The target was the arsenical resistance operon repressor from Actinomycetes.

Target sequence: MSAIAREQSTEGTQAMASGQECCSLSAGPLSSADAERSASMFKALGDPMRLRLLSHVAAQGCESVCACDLTEPLGISQPTVSHHMKRLVEAGLIVREQRGRWAHYSVVPEAFARLRQVLDLR

Starting minibinder sequence: SEAEFDRAFENFLEMIENDPDYEAIKAAFKGLSEDEFAEKVFRVIERKFPRPFEALVRGYMEVDPELTYKEAEEIVLEEVLLVLLERAAQ

The two are predicted to dock like this:
Amino acid sequence: MSAIAREQSTEGTQAMASGQECCSLSAGPLSSADAERSASMFKALGDPMRLRLLSHVAAQGCESVCACDLTEPLGISQPTVSHHMKRLVEAGLIVREQRGRWAHYSVVPEAFARLRQVLDLR
Amino acid sequence: SEAEFDRAFENFLEMIENDPDYEAIKAAFKGLSEDEFAEKVFRVIERKFPRPFEALVRGYMEVDPELTYKEAEEIVLEEVLLVLLERAAQ
């Protein structure tokens, strides 16, 4: 009786997740392909400088941020900005647009929604 | 390290900015297109600073080890020219 209640496949877990303490993943276990995609995004975020860069881009909401504005607040050079932003672009977390002489960056909201879904406990 | 590269990049910019041939290019800035400015600055780098520039490129390859020398060279040169152009326009 009690050993069965510890299994995450029980219907009791679903009822408790509706607003109390017992949580489970909304999407269930990840497939191998979904795990690989999500892991690549988490690896791109697993760097303090990339987190700081992302936070500066995301602070503008849906508006883009010029690469020219990212060096001074973070104390890094333009090639270092380009290096880190390339990692975030390759992971699909931001998009790059060349506007005249400067690249501009904006977040990909769908990518972040996917990451939240992967970790969504209910 | 990234910090070492970032310092080397700024030191390289200062080296160019203190060079008399660059000062002449900057003084003529309003009469130059962006492409003409970039070409003239590239010639200064090529003729007067080939070793410091090579060292800077190799330093960037340590930041991003996946780059070939040619790929790193193109990135570093573009970023040098971009920053100098922006500073000259101010």

Nothing here was measured; every structure and every effect on binding is a prediction.

## Mutant 1: F5H+D6V+F9E

In the binder's first helix, F5 and F9 lay against target P79, with F9 also touching S77. Binder D6 touched target I76 and hydrogen-bonded to T80 and to both the side chain and backbone of S77. With F5H+D6V+F9E, the binder was predicted to grip the target far worse than the starting design did. No reliable complex emerged, and the loss could not be assigned to one change.

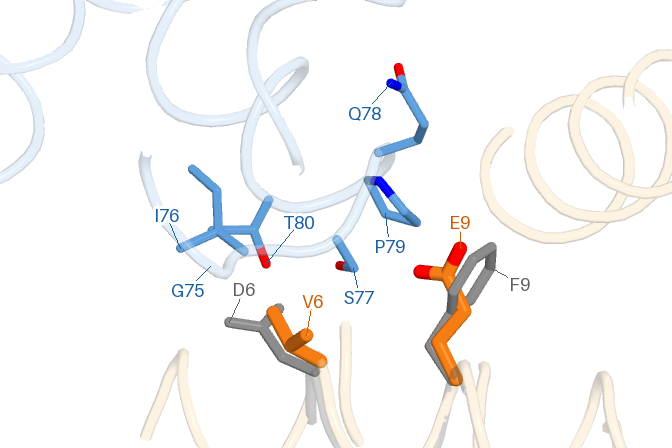
D6V and F9E overlaid on the earlier complex near target S77, P79 and T80, with old side chains gray, new ones orange and target residues blue. Only one of the repeated predictions is pictured each time, with dashes for its possible hydrogen bonds; the discussion ignores those that don't recur across predictions.

## Mutant 2: E66R

E66, in a binder loop, formed a salt bridge with target R87. Were the binder to take on E66R, the expected result would be a large loss of binding. Its placement became uncertain, plausibly because an attraction had turned into repulsion between two arginines.

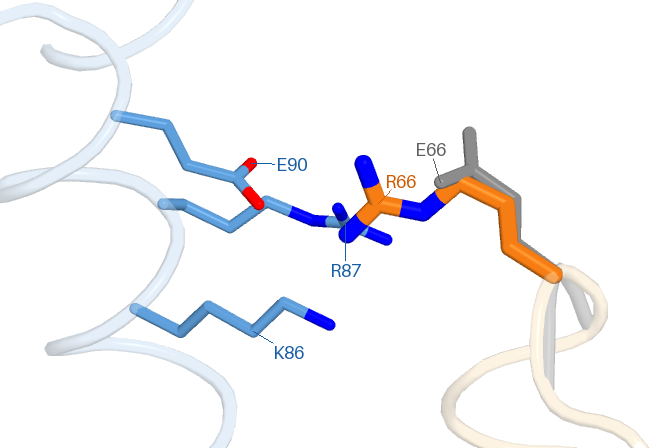
E66R overlaid on the earlier complex beside target K86, R87 and E90.

## Mutant 3: D6S

D6S shortened the binder residue that hydrogen-bonded to target S77 and T80. This mutant was predicted to perform far worse than the starting design, and it found no dependable binding position. Serine probably lacked the reach and paired oxygens with which aspartate held several partners.

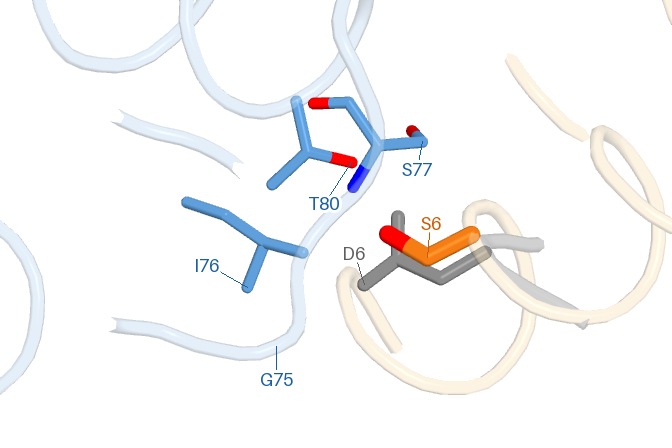
D6S overlaid on the earlier complex near target I76, S77 and T80.

## Mutant 4: E79S+L85M+E86R

In binder helix 5, E79 touched target Q78 and P79 and hydrogen-bonded to S82. Binder L85 rested on target R101, while E86 paired with that arginine and touched target W102. One would expect E79S+L85M+E86R to bind more tightly than the starting design, and it became the best design so far.

Binder S79 lost the hydrogen bond but kept the packing, as did M85, while V83 lost contact with target Q78. Binder R86 met target C68 and formed a salt bridge with D69. That new pairing may have helped, although no change was tested alone.

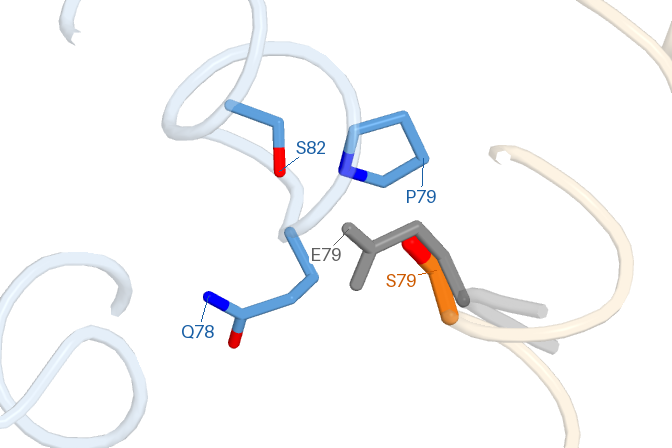
E79S beside target Q78, P79 and S82.

## Mutant 5: E2Y+D35P+I75Y

Binder E2 touched target T80 and hydrogen-bonded to H84, binder D35 paired with target R101, and binder I75 lay against target P79. Predicted affinity for E2Y+D35P+I75Y was severely compromised relative to the best design so far. Y2 hydrogen-bonded to target H83 instead, while P35 and Y75 only grazed the target. The lost salt bridge or a proline in helix 3 could have contributed.

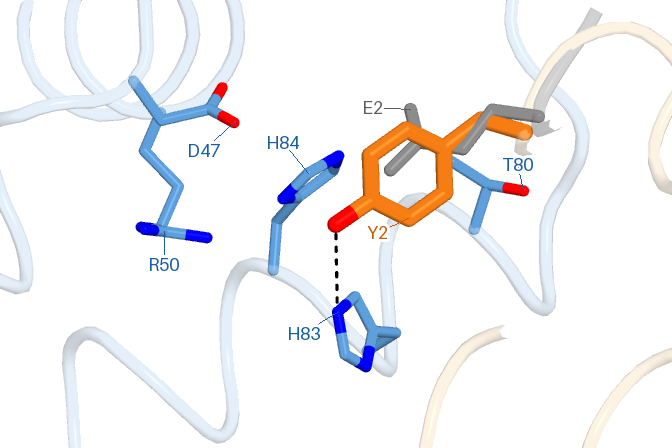
E2Y near target T80, H83 and H84.

## Mutant 6: D6R

D6R reversed the binder's charge next to target I76, S77 and T80. It made for a far worse binder in the predictions, with no credible docking. Arginine, a long hydrogen-bond donor, presumably could not stand in for a compact acceptor.

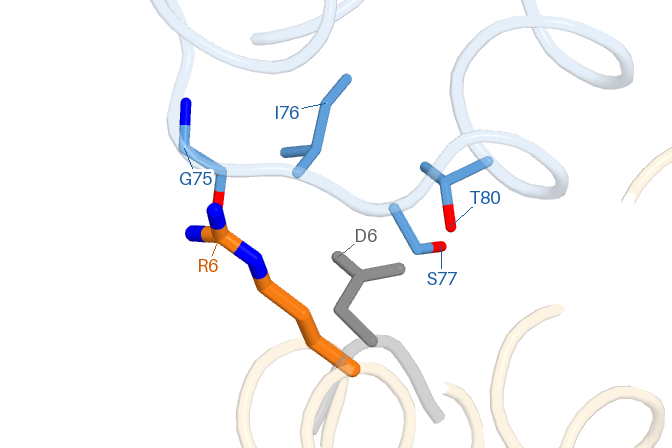
D6R beside target I76, S77 and T80.

## Mutant 7: F9V+L82W+M85Q

Binder F9 covered target S77 and P79. Binder L82 and M85 both touched target R101, and L82 also reached W102. With F9V+L82W+M85Q, the modelled grip was far weaker than that of the best design so far. The complex was too uncertain to separate the effects of a lost ring, added bulk and added polarity.

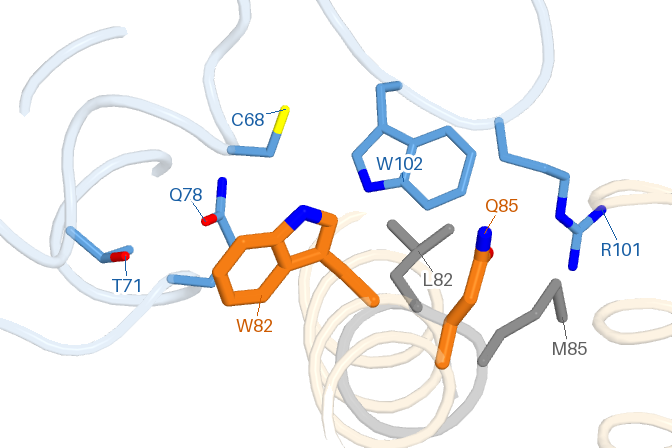
L82W and M85Q near target C68, Q78, R101 and W102.

## Mutant 8: F9T

F9T removed the binder's ring from target S77 and P79. The computed result was a large loss of binding. T9 still reached S77 but not P79, and binder R86 gained contact with target W102. Aromatic rings stack favorably on proline, which probably explained the value of phenylalanine here.

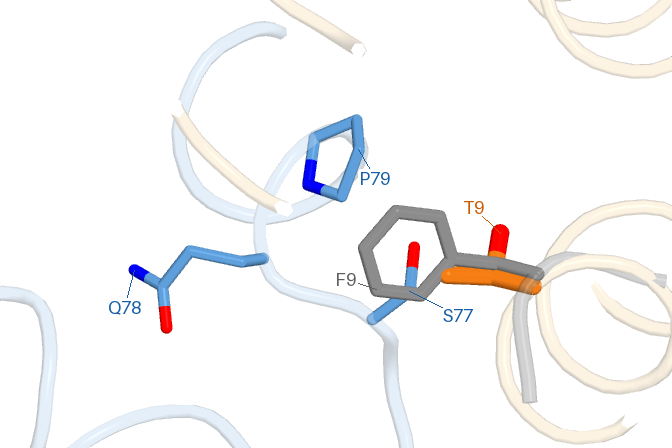
F9T beside target S77, Q78 and P79.

## Mutant 9: D64G

Binder loop residue D64 hydrogen-bonded to target H83 and formed salt bridges with K86 and R87. The D64G mutant was predicted to perform worse than the best design so far. Glycine only brushed H83, and binder P65 replaced V63 against that histidine. Removing an acid from this basic patch was the likely cost.

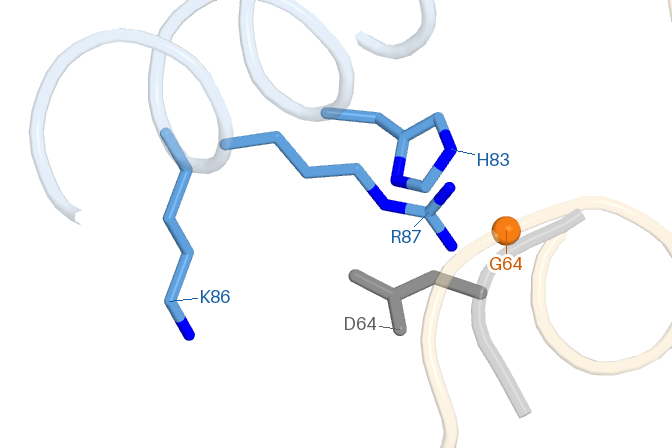
D64G near target H83, K86 and R87.

## Mutant 10: D6S

D6S was tried again, now alongside the helix 5 changes, where binder D6 still bonded to target S77 and T80. One would expect this mutant to bind far more weakly than the best design so far. Again no trustworthy complex formed, suggesting that the altered helix could not compensate for the missing carboxylate.

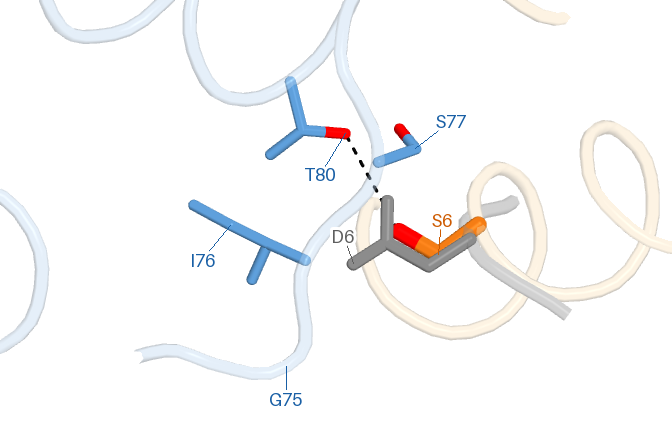
D6S beside target G75, I76, S77 and T80.

## Mutant 11: E34Y

E34, in binder helix 3, lay against target R101 and formed a salt bridge with it. Predicted affinity for E34Y fell sharply. Y34 touched target Q98 and R101, and the binder shifted, bringing its F29 and L32 backbones into hydrogen bonds with R101. Binder E2 lost target H84, and D6 lost target I76. The original charge pair may have helped keep the interface aligned.

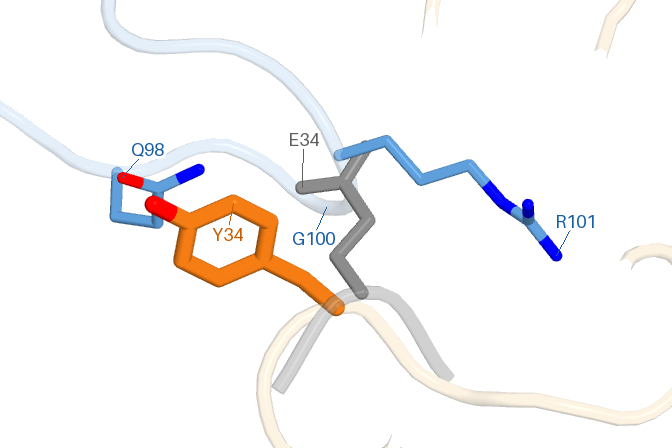
E34Y near target Q98, G100 and R101, with the old binder overlaid on the new arrangement.

## Mutant 12: E34G

E34G removed the same binder side chain from target R101 altogether. It made for a much poorer predicted binder. G34 held no lasting contact, and the binder moved again, losing the same first-helix contacts. New bonds from binder E78 and S79 to target S82, and from E78 to target R96, apparently did not repay the loss.

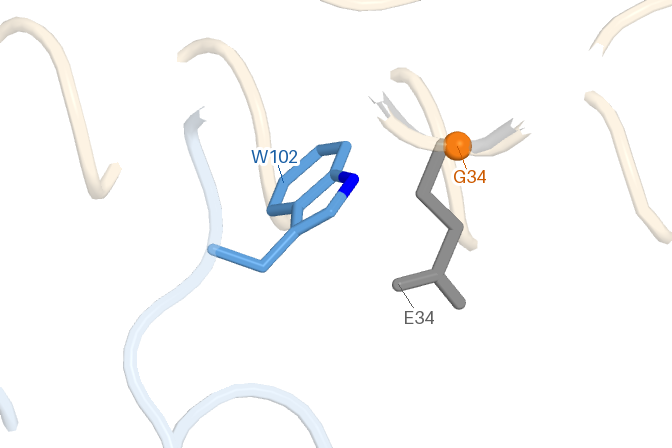
E34G with target W102, the old binder overlaid on the new arrangement.

## Mutant 13: D6A+E34H+Y60L

Binder D6 bonded to target S77 and T80, and E34 to target R101. Y60, in binder helix 4, touched target P79 and H83 and hydrogen-bonded to their backbone. With D6A+E34H+Y60L, the binder was predicted to grip far worse, and it could not be placed reliably. The earlier single changes made positions 6 and 34 plausible causes, but this mutant isolated none of the three.

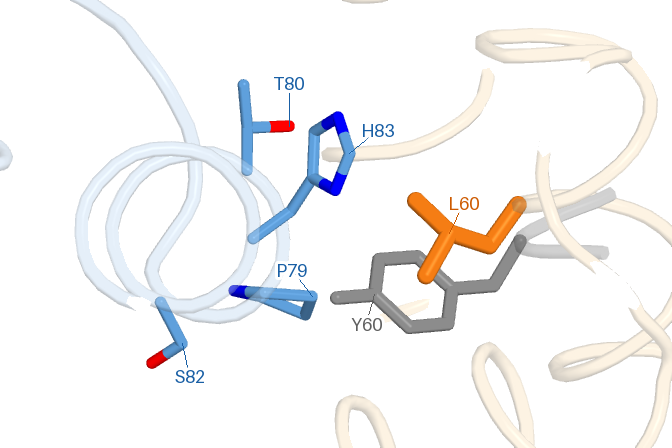
Y60L near target P79, T80, S82 and H83.

## Mutant 14: L82N

Binder L82, in helix 5, rested against target R101 and W102. Were the binder to take on L82N, the expected result would be improved binding, and the change was carried forward.

N82 kept both contacts and added hydrogen bonds to the side chain and backbone of R101. Binder V83 took over from S79 against target Q78, and binder R86 reached W102. Asparagine is close to leucine in size, so it probably filled the same space while satisfying polar groups that leucine could not.

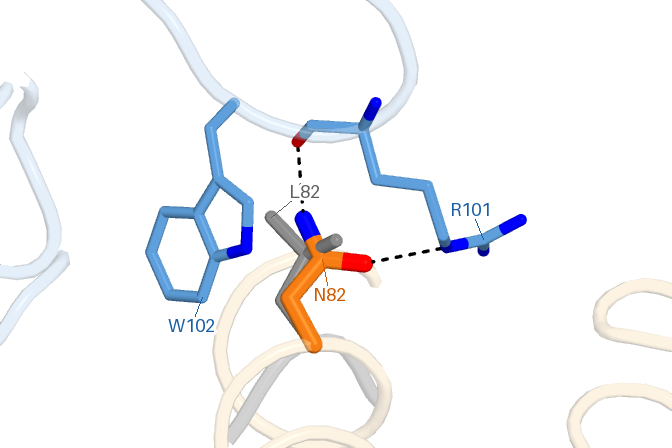
L82N beside target R101 and W102.

## Mutant 15: F9L

F9L kept a hydrophobic side chain where the binder met target S77 and P79. The mutant was predicted to perform far worse than the best design so far, with no well-defined complex. Hydrophobicity alone seemed unable to replace the flat aromatic face.

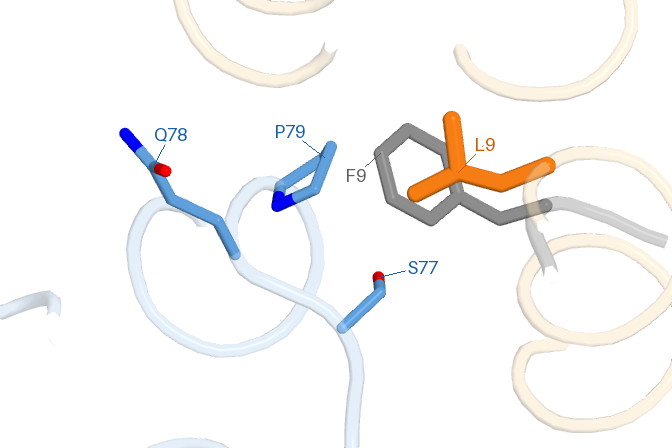
F9L near target S77, Q78 and P79.

## Mutant 16: V83S

Binder V83, in helix 5, sat against target Q78. One would expect V83S to bind more weakly than the best design so far. Serine scarcely reached Q78, although binder S79 regained it. Binder D6, N82 and R86 lost packing against target S77, R101 and W102, respectively, so valine may have helped seat the wider interface.

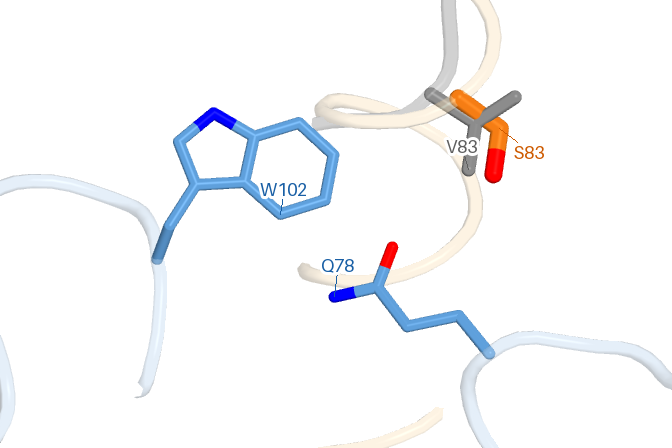
V83S beside target Q78 and W102.

## Mutant 17: F9I+L67Q+S79T

Binder F9 and S79 both touched target P79, with F9 also on S77, while binder loop residue L67 skimmed target K86. Computed affinity for F9I+L67Q+S79T was badly compromised, and no convincing arrangement emerged. This fitted the other losses of the F9 ring, although the accompanying changes may also have mattered.

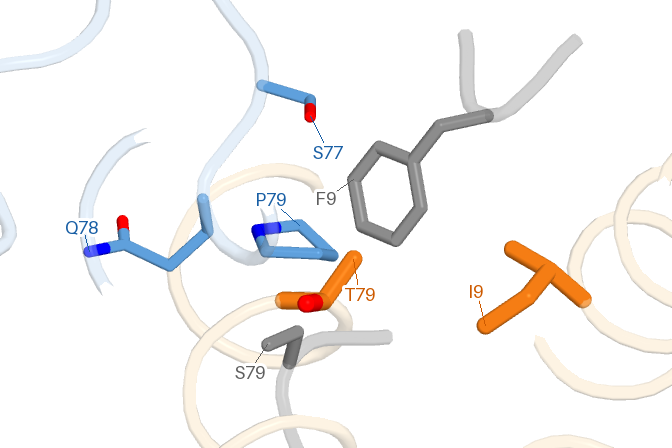
S79T and F9I near target S77, Q78 and P79.

## Mutant 18: E2K+E66F+R86M

Binder E2 hydrogen-bonded to target H84, and E66 lightly touched target K86 and R87. Binder R86 paired with target D69 and lay against C68 and W102. E2K+E66F+R86M made for a far worse predicted binder whose position was unresolved. Poorer charge matching was a plausible cause, but no single change could be blamed.

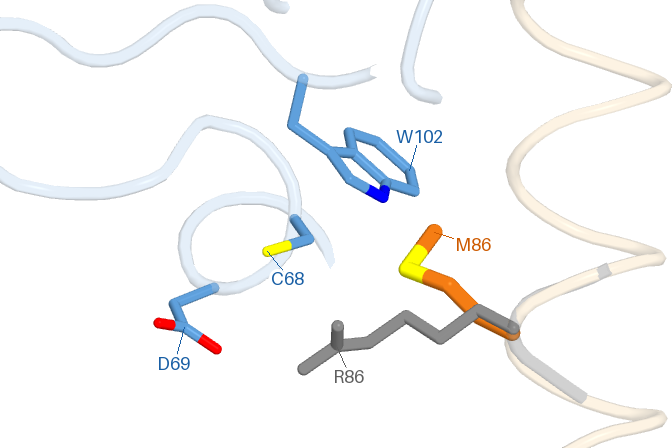
R86M overlaid on the earlier complex near target C68, D69 and W102.

## Mutant 19: Y60L

Y60L, now alone, replaced the binder tyrosine that touched target P79 and H83 and bonded to their backbone. With Y60L, the binder was predicted to grip better than the best design so far, and the change was kept.

L60 retained only the packing against H83. Target K86 exchanged its salt bridge with binder D64 for one with E71 and gained contact with binder L67, while binder E2 met target T80. The smaller side chain may have let its neighbors settle more favorably, though the contacts did not fully explain the gain.

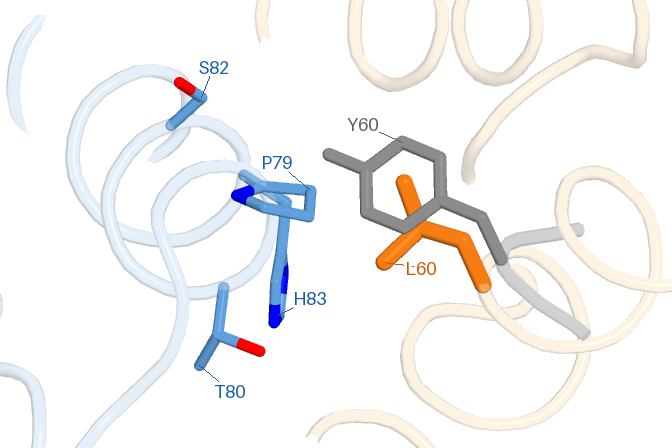
Y60L beside target P79, T80, S82 and H83.

## What the predictions favored

The best design overall carried Y60L+E79S+L82N+L85M+E86R. It was predicted to bind far better than the starting design, with a confidently modelled interface.

Final sequence: SEAEFDRAFENFLEMIENDPDYEAIKAAFKGLSEDEFAEKVFRVIERKFPRPFEALVRGLMEVDPELTYKEAEEIVLESVLNVLMRRAAQ

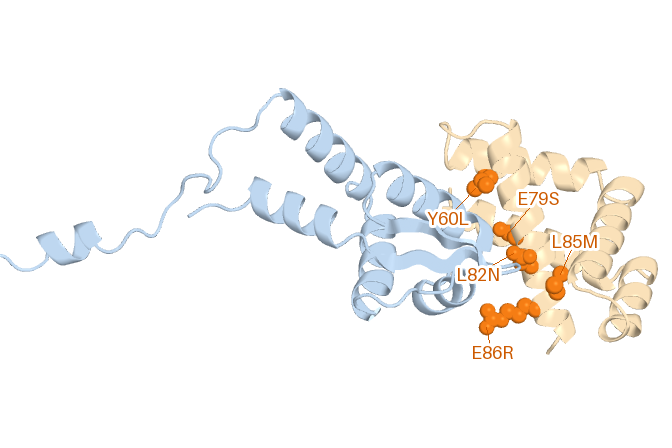
The final complex, with the target pale blue, the binder pale orange and side chains that differ from the start as orange spheres.

The predictions favored two anchors in the binder's first helix: an aspartate at position 6 to hydrogen-bond with target S77 and T80, and a phenylalanine at 9 to cover target P79. They also favored acidic side chains facing the target's basic residues, with binder E34 and D35 near R101 and binder D64, E66 and E71 near K86 and R87.

Around these, the preferred binder had leucine at 60 against target H83, valine at 83 against target Q78, and a hydrogen-bonding asparagine at 82 against target R101. An arginine at binder position 86 appeared to suit target D69, although its benefit was seen only together with S79 and M85.

The predictions argued against shortening binder D6 or reversing its charge, exchanging the F9 ring for an aliphatic or polar side chain, removing the acids at 34 or 64, placing a positive charge at 66, or reducing V83 to serine.